# Swapping side chains on a nanobody against a bacterial toxin 35 domain

The target is a bacterial toxin 35 domain-containing protein from Bacillota, and the sequence shown may be just one domain of it. The binder is a 121-residue nanobody.

Target sequence: MPSSKVHDAIGKLNSNQIKHIINGSKKSNHQWEKLVPDKNWGKIKEIIIDVMHNGADIPYKSVSSRVKMVNGQLVQVTYKKLPDGTIRISDAWVK

Starting nanobody: QVQLVESGGGSVQAGGSLRLSCAASGYNLNDYIVAWFRQAPGKGDERVAVIISKYGVTNYADSVKGRFTISQDNAKNTVYLQMNSLKPEDTALYYCASIPILAPPSSLWNWGQGTQVTVSS

This is the structural model for those sequences.
Amino acid sequence: MPSSKVHDAIGKLNSNQIKHIINGSKKSNHQWEKLVPDKNWGKIKEIIIDVMHNGADIPYKSVSSRVKMVNGQLVQVTYKKLPDGTIRISDAWVK
Amino acid sequence: QVQLVESGGGSVQAGGSLRLSCAASGYNLNDYIVAWFRQAPGKGDERVAVIISKYGVTNYADSVKGRFTISQDNAKNTVYLQMNSLKPEDTALYYCASIPILAPPSSLWNWGQGTQVTVSS
């Protein structure tokens, strides 16, 4: 996936979306501490960029996703491809 | 009742090969992500290979890339790990695990009990 589309998608995430990616919900922990012990967004963001560039594309429910093994953990990033060819990242977690 | 059963472990000299099997019962692995893990003495668990057979996806740890091959036979509901050019540092308890492809975040993997691989110099 092109670097510029991935960087644009990351730049469009607001603070609430970033908090959700980092922490998940009460029922759905995203397990980022397995790769990033302090859950630093800068490091998590770099992993998401890597997965979007280098991961394998598979469907996930009603959206698209990319999956990649990163330092022994399987990371999944979900996204939508909009009609104009831009992408919107929706979520990301460690499986 | 779902189960994963590993087999094919044993002792081999460095440079040798082994093929591990992970047979599933109670569910169809084609709807699952399957991974091989290993636990070496004094080390944490390492995920060495992943397969998502439904989408033709495989992924490997850098430590085994080029030496190990994961594959899946859906007719036998079995995942294999072909281990070539084995090194003493590959000595570990090897075990497989599965999780549904569509599992939500924080879903638990289903684990096998493991098979021992010992590589001597």
């Amino acid at each position: 996936m092109p670097s510029s589309k991935v960087h644009d998608a990351i730049g469009k995430l607001n603070s609430n979306q970033i908090k959700h990616i980092i922490n998940g919900s009460k029922k759905s922990n995203h397990q980022w501490e397995k790769l990033v012990p302090d859950k630093n967004w800068g490091k998590i963001k770099e992993i998401i960029i890597d997965v979007m560039h280098n991961g394998a594309d598979i469907p996930y429910k009603s959206v698209s996703s990319r999956v990649k093994m990163v330092n022994g953990q399987l990371v999944q990033v979900t996204y939508k491809k909009l009609p104009d060819g831009t992408i919107r990242i929706s979520d990301a977690w460690v499986k | 009742q779902v189960q994963l059963v590993e087999s094919g472990g044993g002792s081999v000299q460095a440079g040798g090969s082994l093929r591990l099997s992970c047979a599933a019962s109670g569910y169809n692995l084609n709807d699952y992500i399957v991974a091989w893990f290993r636990q070496a003495p004094g080390k944490g668990d390492e995920r060495v290979a992943v397969i998502i057979s439904k989408y033709g996806v495989t992924n490997y740890a850098d430590s085994v890339k080029g030496r190990f091959t994961i594959s899946q036979d859906n007719a036998k509901n079995t995942v294999y790990l072909q281990m070539n050019s084995l090194k003493p540092e590959d000595t570990a308890l090897y075990y497989c695990a599965s999780i549904p492809i569509l599992a939500p975040p924080s879903s638990l993997w289903n684990w096998g009990q493991g098979t021992q691989v010992t590589v001597s110099s």

The site spans strand residues of the target, including Ile58, Met69, Leu74 and Trp93, and loop residues, including Ser28 to His30, Lys61 and Lys95. The nanobody meets it with its three binding loops, CDR1 to CDR3, and framework Arg47. Numbering is sequential along each chain and follows no antibody scheme.

All structures and outcomes here are computed, not measured. Each variant is made from the best design so far and compared with it.

## Val50 to Glu

The binder's Val50, in CDR2, rests against the target's Met69 and Leu74. Here the swap to Glu lowers predicted binding, so Val stays. Glu reaches the same residues, but a charge is probably costly against such greasy partners. CDR3 also trades its backbone hydrogen bonds to the target's Tyr60 and Ser28 for bonds to Lys95.

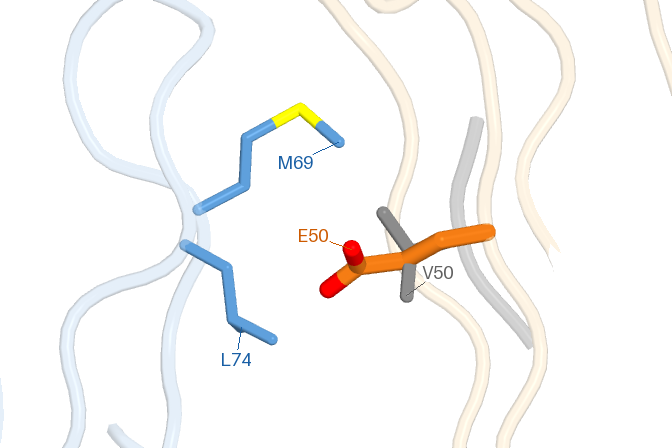
Val50 to Glu beside the target's Met69 and Leu74, with the old side chain gray, the new one orange and target residues blue. In every panel, a dashed line is a polar contact in that particular model; the discussion ignores those that don't recur across predictions.

## Leu102 to Asp and Pro104 to Asp

In CDR3, Leu102 lies against the target's Tyr60 and Lys61, while Pro104 only grazes Tyr60. Note on this pair of swaps: predicted binding goes up, and both are carried forward.

Asp102 hydrogen-bonds to the backbone of the target's Lys61, and Asp104 forms a salt bridge with its side chain. Acidic groups around a lysine plausibly outweigh the loss of the binder's Pro105 backbone bond to the target's Ser28, though neither swap can be credited alone.

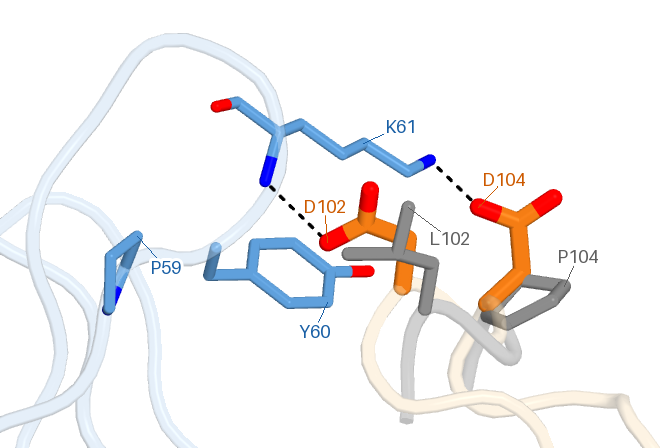
Leu102 to Asp and Pro104 to Asp, with the target's Pro59, Tyr60 and Lys61.

## Val57 to Phe and Pro105 to Ala

Val57, in CDR2, touches the target's Ala56, and Pro105, in CDR3, sits against its His30 and Trp93. If we introduce Phe57 and Ala105, the model shows looser binding, and neither is kept. Phe adds contact with the target's Ile58, but Ala loses His30, and the binder's Asn59 drops its hydrogen bond to the target's Met69 backbone. This variant alone cannot assign the blame.

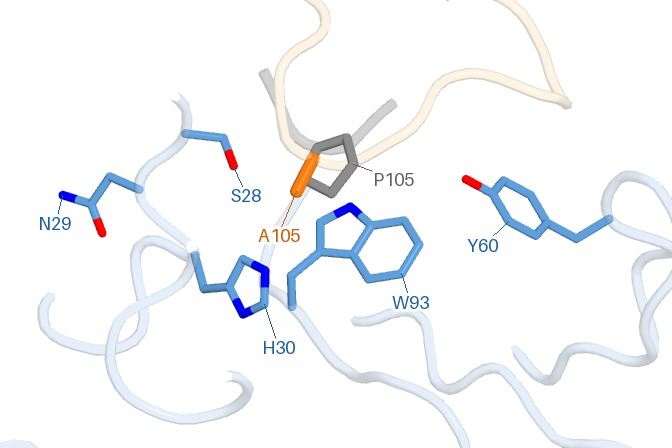
Pro105 to Ala, with the target's Ser28, His30 and Trp93.

## Val57 to Phe and Thr58 to Ile

Val57 again starts against the target's Ala56, while its CDR2 neighbor Thr58 has no lasting target contact. Carrying Phe57 and Ile58, the binder is about unchanged in predicted binding, so the best design so far stands.

The new Ile stays clear of the target, while Phe spreads onto the target's Ile58, Val67 and Leu74. That gain may be offset as the binder's Arg47 leaves Leu74 and its Asn59 loses the bond to Met69.

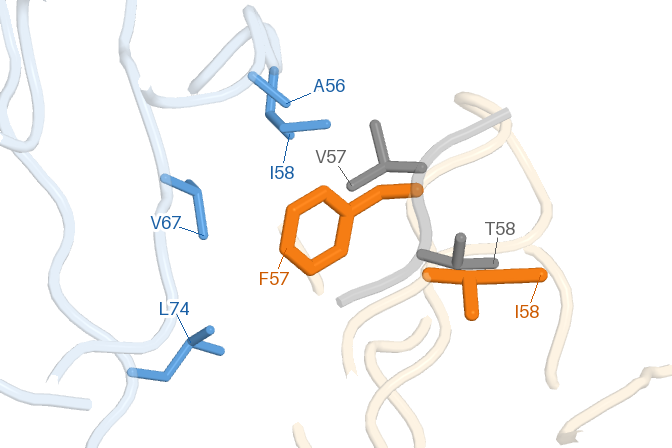
Val57 to Phe and Thr58 to Ile, with the target's Ala56, Ile58, Val67 and Leu74.

## Val50 to Glu and Ile52 to Thr

In CDR2, Val50 meets the target's Met69 and Leu74, and Ile52 brushes its Ile58 and Val67. After swaps to Glu50 and Thr52, predicted affinity is far lower, and both are dropped. No reliable bound arrangement emerges. Making two side chains polar over a hydrophobic patch may simply remove too much of its cover.

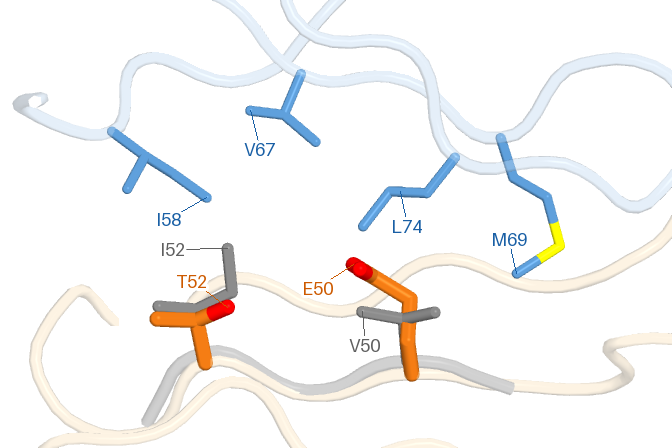
Val50 to Glu and Ile52 to Thr, with the target's Ile58, Val67, Met69 and Leu74.

## Tyr55 to Met

Tyr55, in CDR2, lies across the target's Ile58 and Pro59. Here Met sharply lowers predicted binding, so Tyr stays. The model cannot place this variant with confidence. Aromatic rings stack well on proline, and a flexible Met may be a poor substitute for that flat face.

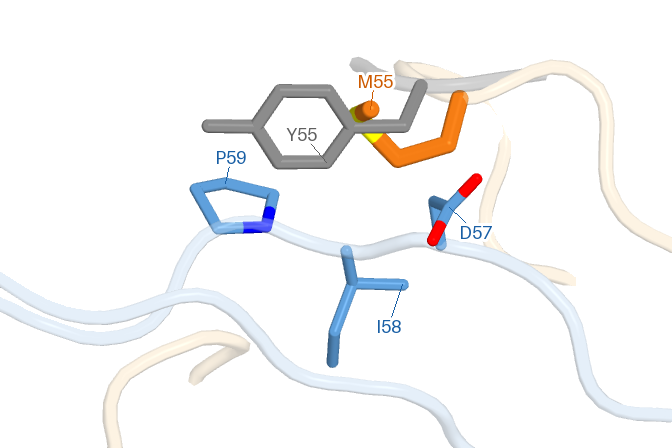
Tyr55 to Met, with the target's Asp57, Ile58 and Pro59.

## Pro105 to Ser

The binder's Pro105 contacts the target's His30 and Trp93. Note on the swap to Ser: predicted binding goes down, and Pro remains. Ser keeps Trp93 and hydrogen-bonds to the target's Ser28, but it loses His30, and the binder's Asp104 loses its salt bridge. Proline restricts the backbone, so removing it may unsettle its neighbors.

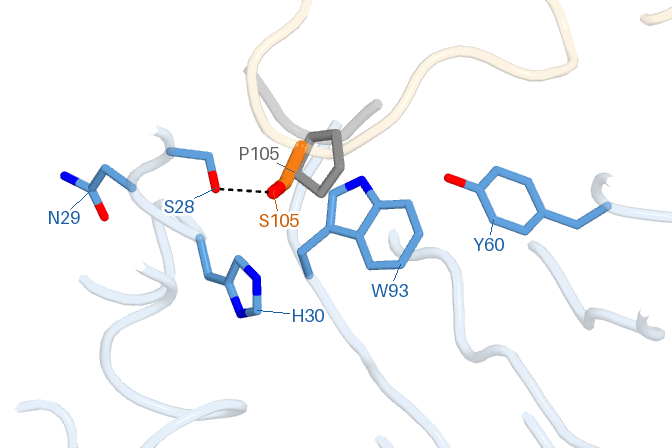
Pro105 to Ser, with the target's Ser28, His30 and Trp93.

## Pro105 to Ala

This time Pro105, against the target's His30 and Trp93, becomes Ala with no other change. If we introduce this swap, we see looser predicted binding, so it is set aside. Ala holds only Trp93, and the salt bridge from the binder's Asp104 disappears. This swap could therefore account for the earlier decline alongside Phe57.

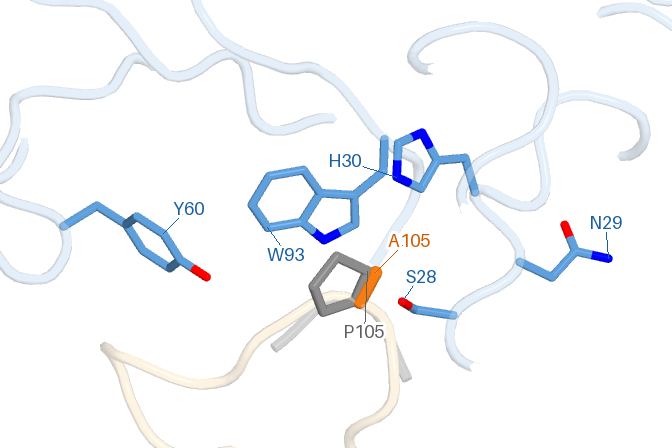
Pro105 to Ala, with the target's Asn29, His30, Tyr60 and Trp93.

## Ile52 to Lys

The binder's Ile52 only skims the target's Ile58 and Val67. Carrying Lys there, the binder is severely impaired in predicted binding, and Ile stays. No dependable complex is modelled. Even a lightly touching position may be unable to take a charge when its surroundings are hydrophobic.

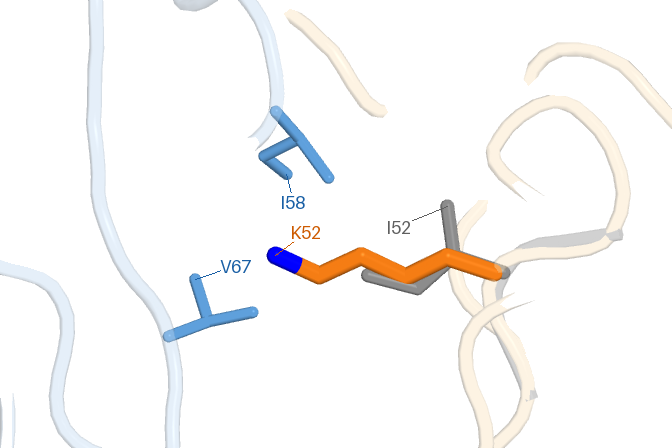
Ile52 to Lys, laid onto the earlier design's pose, with the target's Ile58 and Val67.

## Pro105 to Asn

The binder's Pro105 ring rests on the target's His30 and Trp93. After the swap to Asn, predicted affinity is much lower, and Pro is retained. Asn keeps Trp93 and hydrogen-bonds to His30, while the binder's Ser106 leaves the target's Ser28. As with Ser, a new hydrogen bond does not seem to repay the loss of the ring.

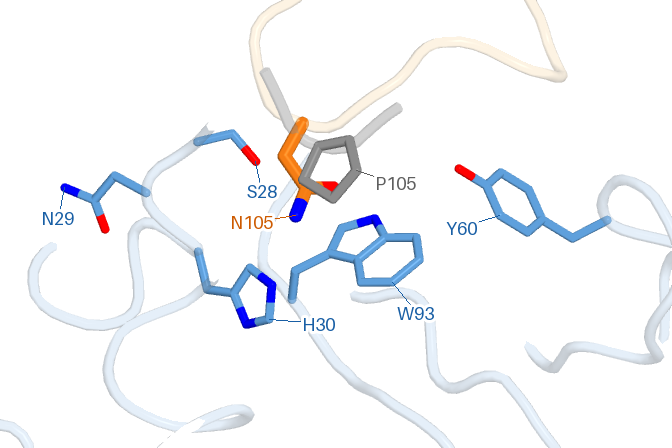
Pro105 to Asn, with the target's Ser28, His30 and Trp93.

## Asp102 to Tyr and Ala103 to Met

In CDR3, Asp102 bonds to the target's Lys61 backbone, and the backbone of Ala103 bonds to its Tyr60. Here Tyr102 and Met103 greatly lower predicted binding, and neither is kept. The model finds no convincing fit. Added bulk may crowd this closely bonded stretch, but either swap could be responsible.

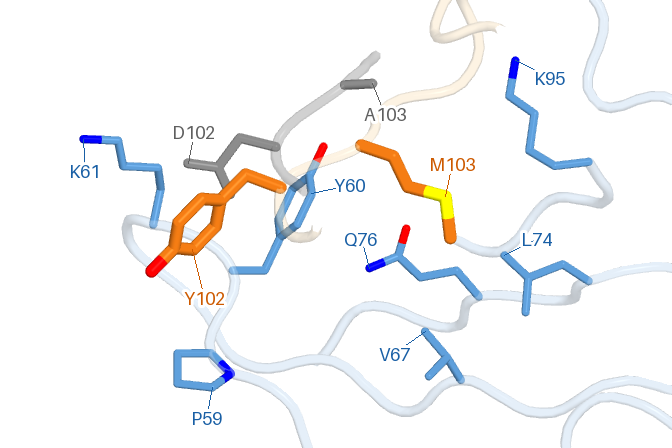
Asp102 to Tyr and Ala103 to Met, with target residues including Pro59, Tyr60 and Lys61.

## Ser106 to Gly

Ser106, in CDR3, leans on the target's Ser28. Note on the swap to Gly: predicted binding goes up, making this the best design so far.

Gly106 forms a backbone-to-backbone hydrogen bond with the target's Asn29. Having no side chain probably lets the loop approach or turn as that bond requires. The gain comes even though the binder's Arg47 loses contact with the target's Leu74 and Lys95.

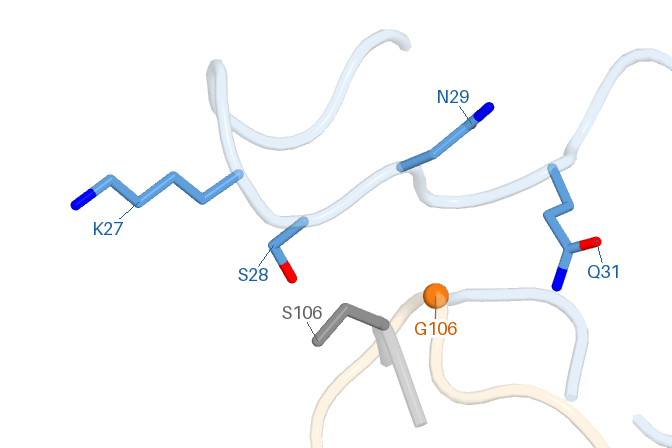
Ser106 to Gly, with the target's Lys27, Ser28, Asn29 and Gln31.

## Ile33 to Leu

Ile33, in CDR1, touches the target's Leu74 and Lys95. If we introduce Leu, the prediction is looser binding, so Ile stays. Leu keeps Leu74 but misses Lys95, and the binder's Arg47 shifts its hydrogen bond from the target's Gly72 to Lys95. Leu and Ile are the same size, so the position of the branch likely matters.

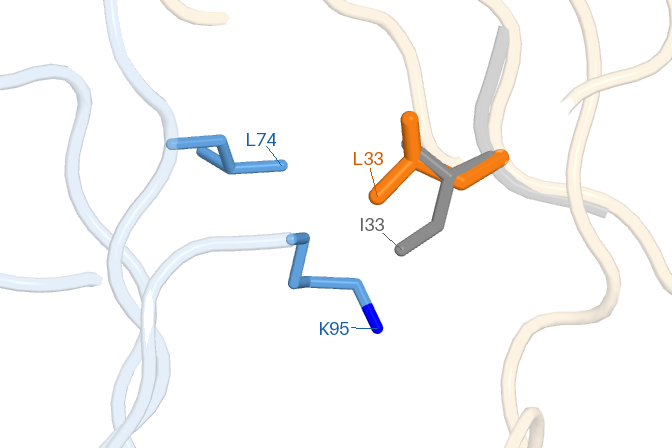
Ile33 to Leu, with the target's Leu74 and Lys95.

## Ile52 to Trp and Tyr55 to Phe

In CDR2, Ile52 grazes the target's Ile58 and Val67, and Tyr55 covers its Ile58 and Pro59. Carrying Trp52 and Phe55, the binder is strongly impaired in predicted binding, and both are discarded.

Phe keeps Tyr's partners, and Trp presses against the target's Ile58, Val67 and Leu74. However, the binder's Ile33 loses Leu74 and Lys95, and its Val57 loses Ala56. Trp may wedge the surfaces apart, although a cost from removing Tyr's hydroxyl cannot be excluded.

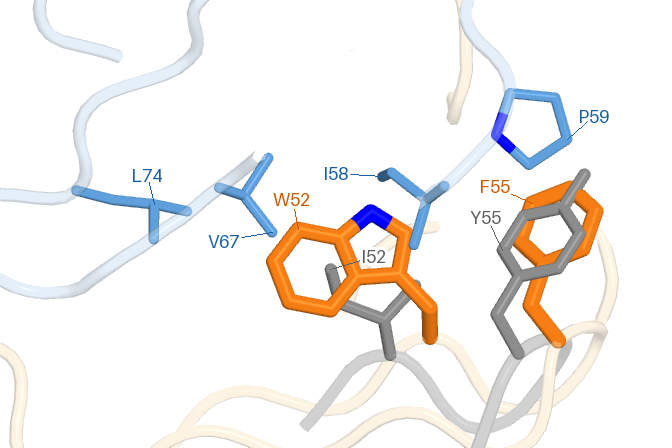
Ile52 to Trp and Tyr55 to Phe, with the target's Ile58, Pro59, Val67 and Leu74.

## Tyr55 to Ser

The binder's Tyr55 ring covers the target's Ile58 and Pro59. After the swap to Ser, predicted affinity is far lower, so Tyr remains. Ser makes no consistent contact, and the binder's Ile33 and Asn59 also lose packing. Together with the Met variant, this suggests that the ring helps seat the whole nanobody.

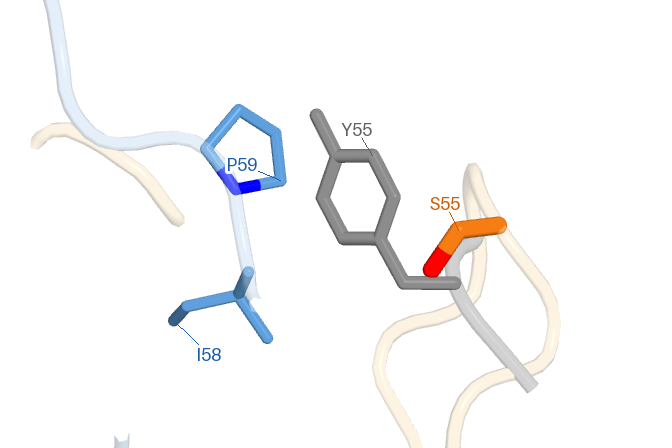
Tyr55 to Ser, with the target's Ile58 and Pro59.

## Ile33 to Pro

The binder's Ile33 spans the target's Leu74 and Lys95. Here Pro lowers predicted binding considerably and is not kept. Like Leu, it holds only Leu74. Contacts also rearrange elsewhere, with the binder's Val57 leaving the target's Ala56, so Pro may disturb the backbone as well.

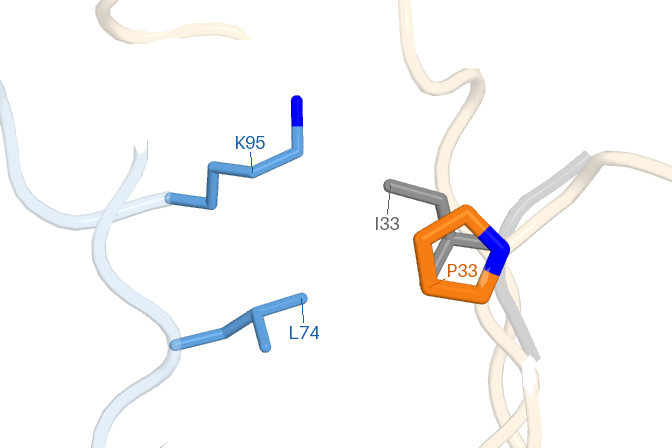
Ile33 to Pro, with the target's Leu74 and Lys95.

## Val57 to Lys

The binder's Val57 sits against the target's Ala56. Note on the swap to Lys: predicted binding falls steeply, and Val stays. Lys still touches Ala56 and no contact is lost, so the contacts do not explain the drop. A positive charge may be unwelcome at this nonpolar edge.

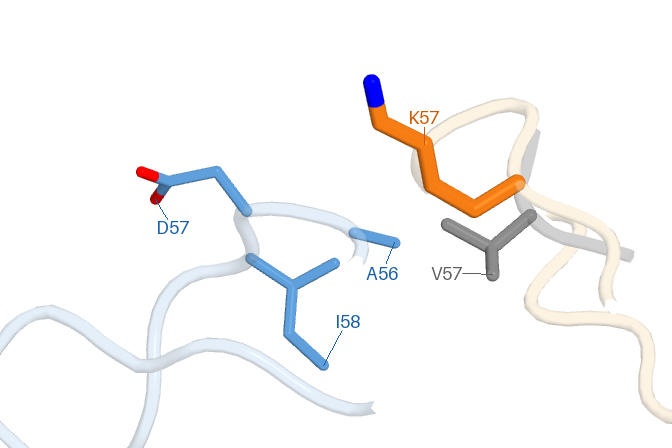
Val57 to Lys, with the target's Ala56, Asp57 and Ile58.

## Pro105 to Ile

The binder's Pro105 now touches the target's Ser28, His30 and Trp93. If we introduce Ile, we see looser binding in the model, so Pro stays. Ile keeps these partners, but the binder's Gly106 loses its backbone bond to the target's Asn29. Across all the swaps here, proline's hold on loop shape appears to matter beyond its packing.

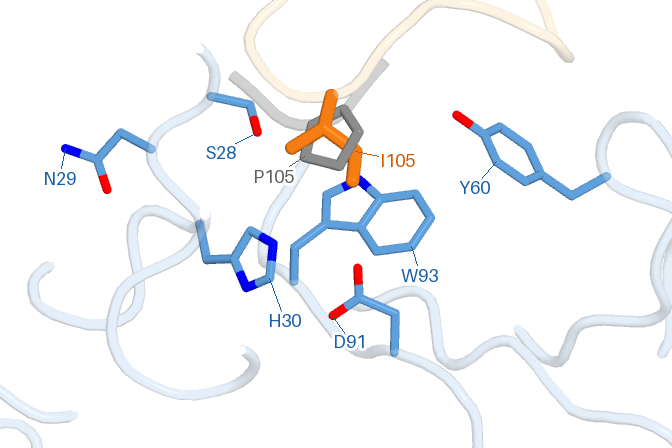
Pro105 to Ile, with the target's Ser28, Asn29, His30 and Trp93.

## Asn59 to Leu

Asn59, in CDR2, touches the target's Met69 and hydrogen-bonds to its backbone. Carrying Leu instead, the binder is improved in predicted binding, and the swap is kept.

Leu gives up the hydrogen bond but nestles against the target's Lys68 and Met69. The binder's Val50 regains Met69, and its Arg47 bonds to the Lys95 backbone. Nonpolar cover around methionine is probably worth more than the polar bond it replaces.

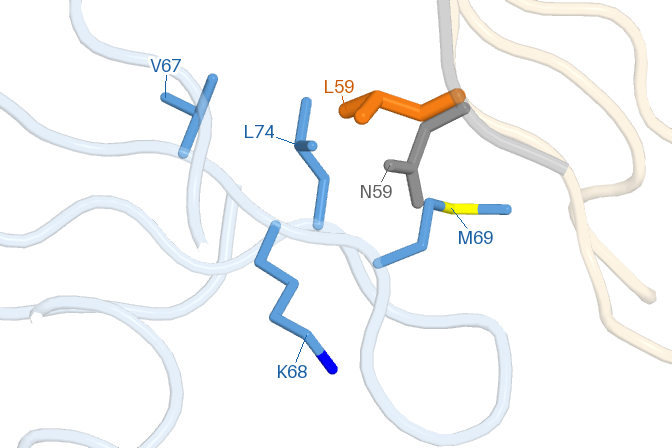
Asn59 to Leu, with the target's Val67, Lys68, Met69 and Leu74.

## The resulting design

The overall best carries Asn59 to Leu, Leu102 to Asp, Pro104 to Asp and Ser106 to Gly. It is predicted to bind far better than the start, with a confidently modelled interface.

Final nanobody: QVQLVESGGGSVQAGGSLRLSCAASGYNLNDYIVAWFRQAPGKGDERVAVIISKYGVTLYADSVKGRFTISQDNAKNTVYLQMNSLKPEDTALYYCASIPIDADPGSLWNWGQGTQVTVSS

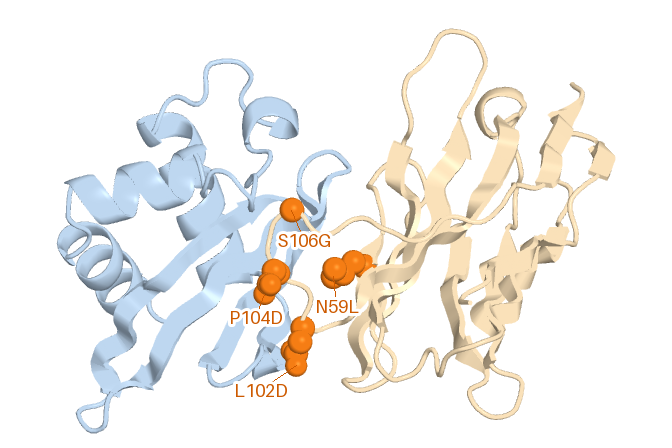
The whole final complex, with the target pale blue, the binder pale orange and side chains that differ from the start as orange spheres.

## What this target wants from a binder

Over the target's strands, the predictions favor nonpolar side chains of moderate size: the binder's Val50 and Leu59 at Met69, Val57 at Ala56, Ile52 near Ile58 and Val67, and Ile33 at Leu74 and Lys95. They also favor keeping the Tyr55 ring over the target's Ile58 and Pro59. The binder's Arg47 and Trp109 complete this surface, though neither is varied.

In CDR3, the predictions favor the Asp102 and Asp104 pair at the target's Lys61, with Ala103 bonding to Tyr60. They favor a rigid Pro105 against the target's His30 and Trp93, followed by Gly106 bonding to Asn29.

They argue against charges at binder positions 50, 52 and 57, against replacing Ile33 or Pro105, and against removing the ring at 55. Bulky swaps at 52, 102 and 103 also fare poorly, though only in combinations. In these models, a new contact tends to help only when the rest of the interface stays seated.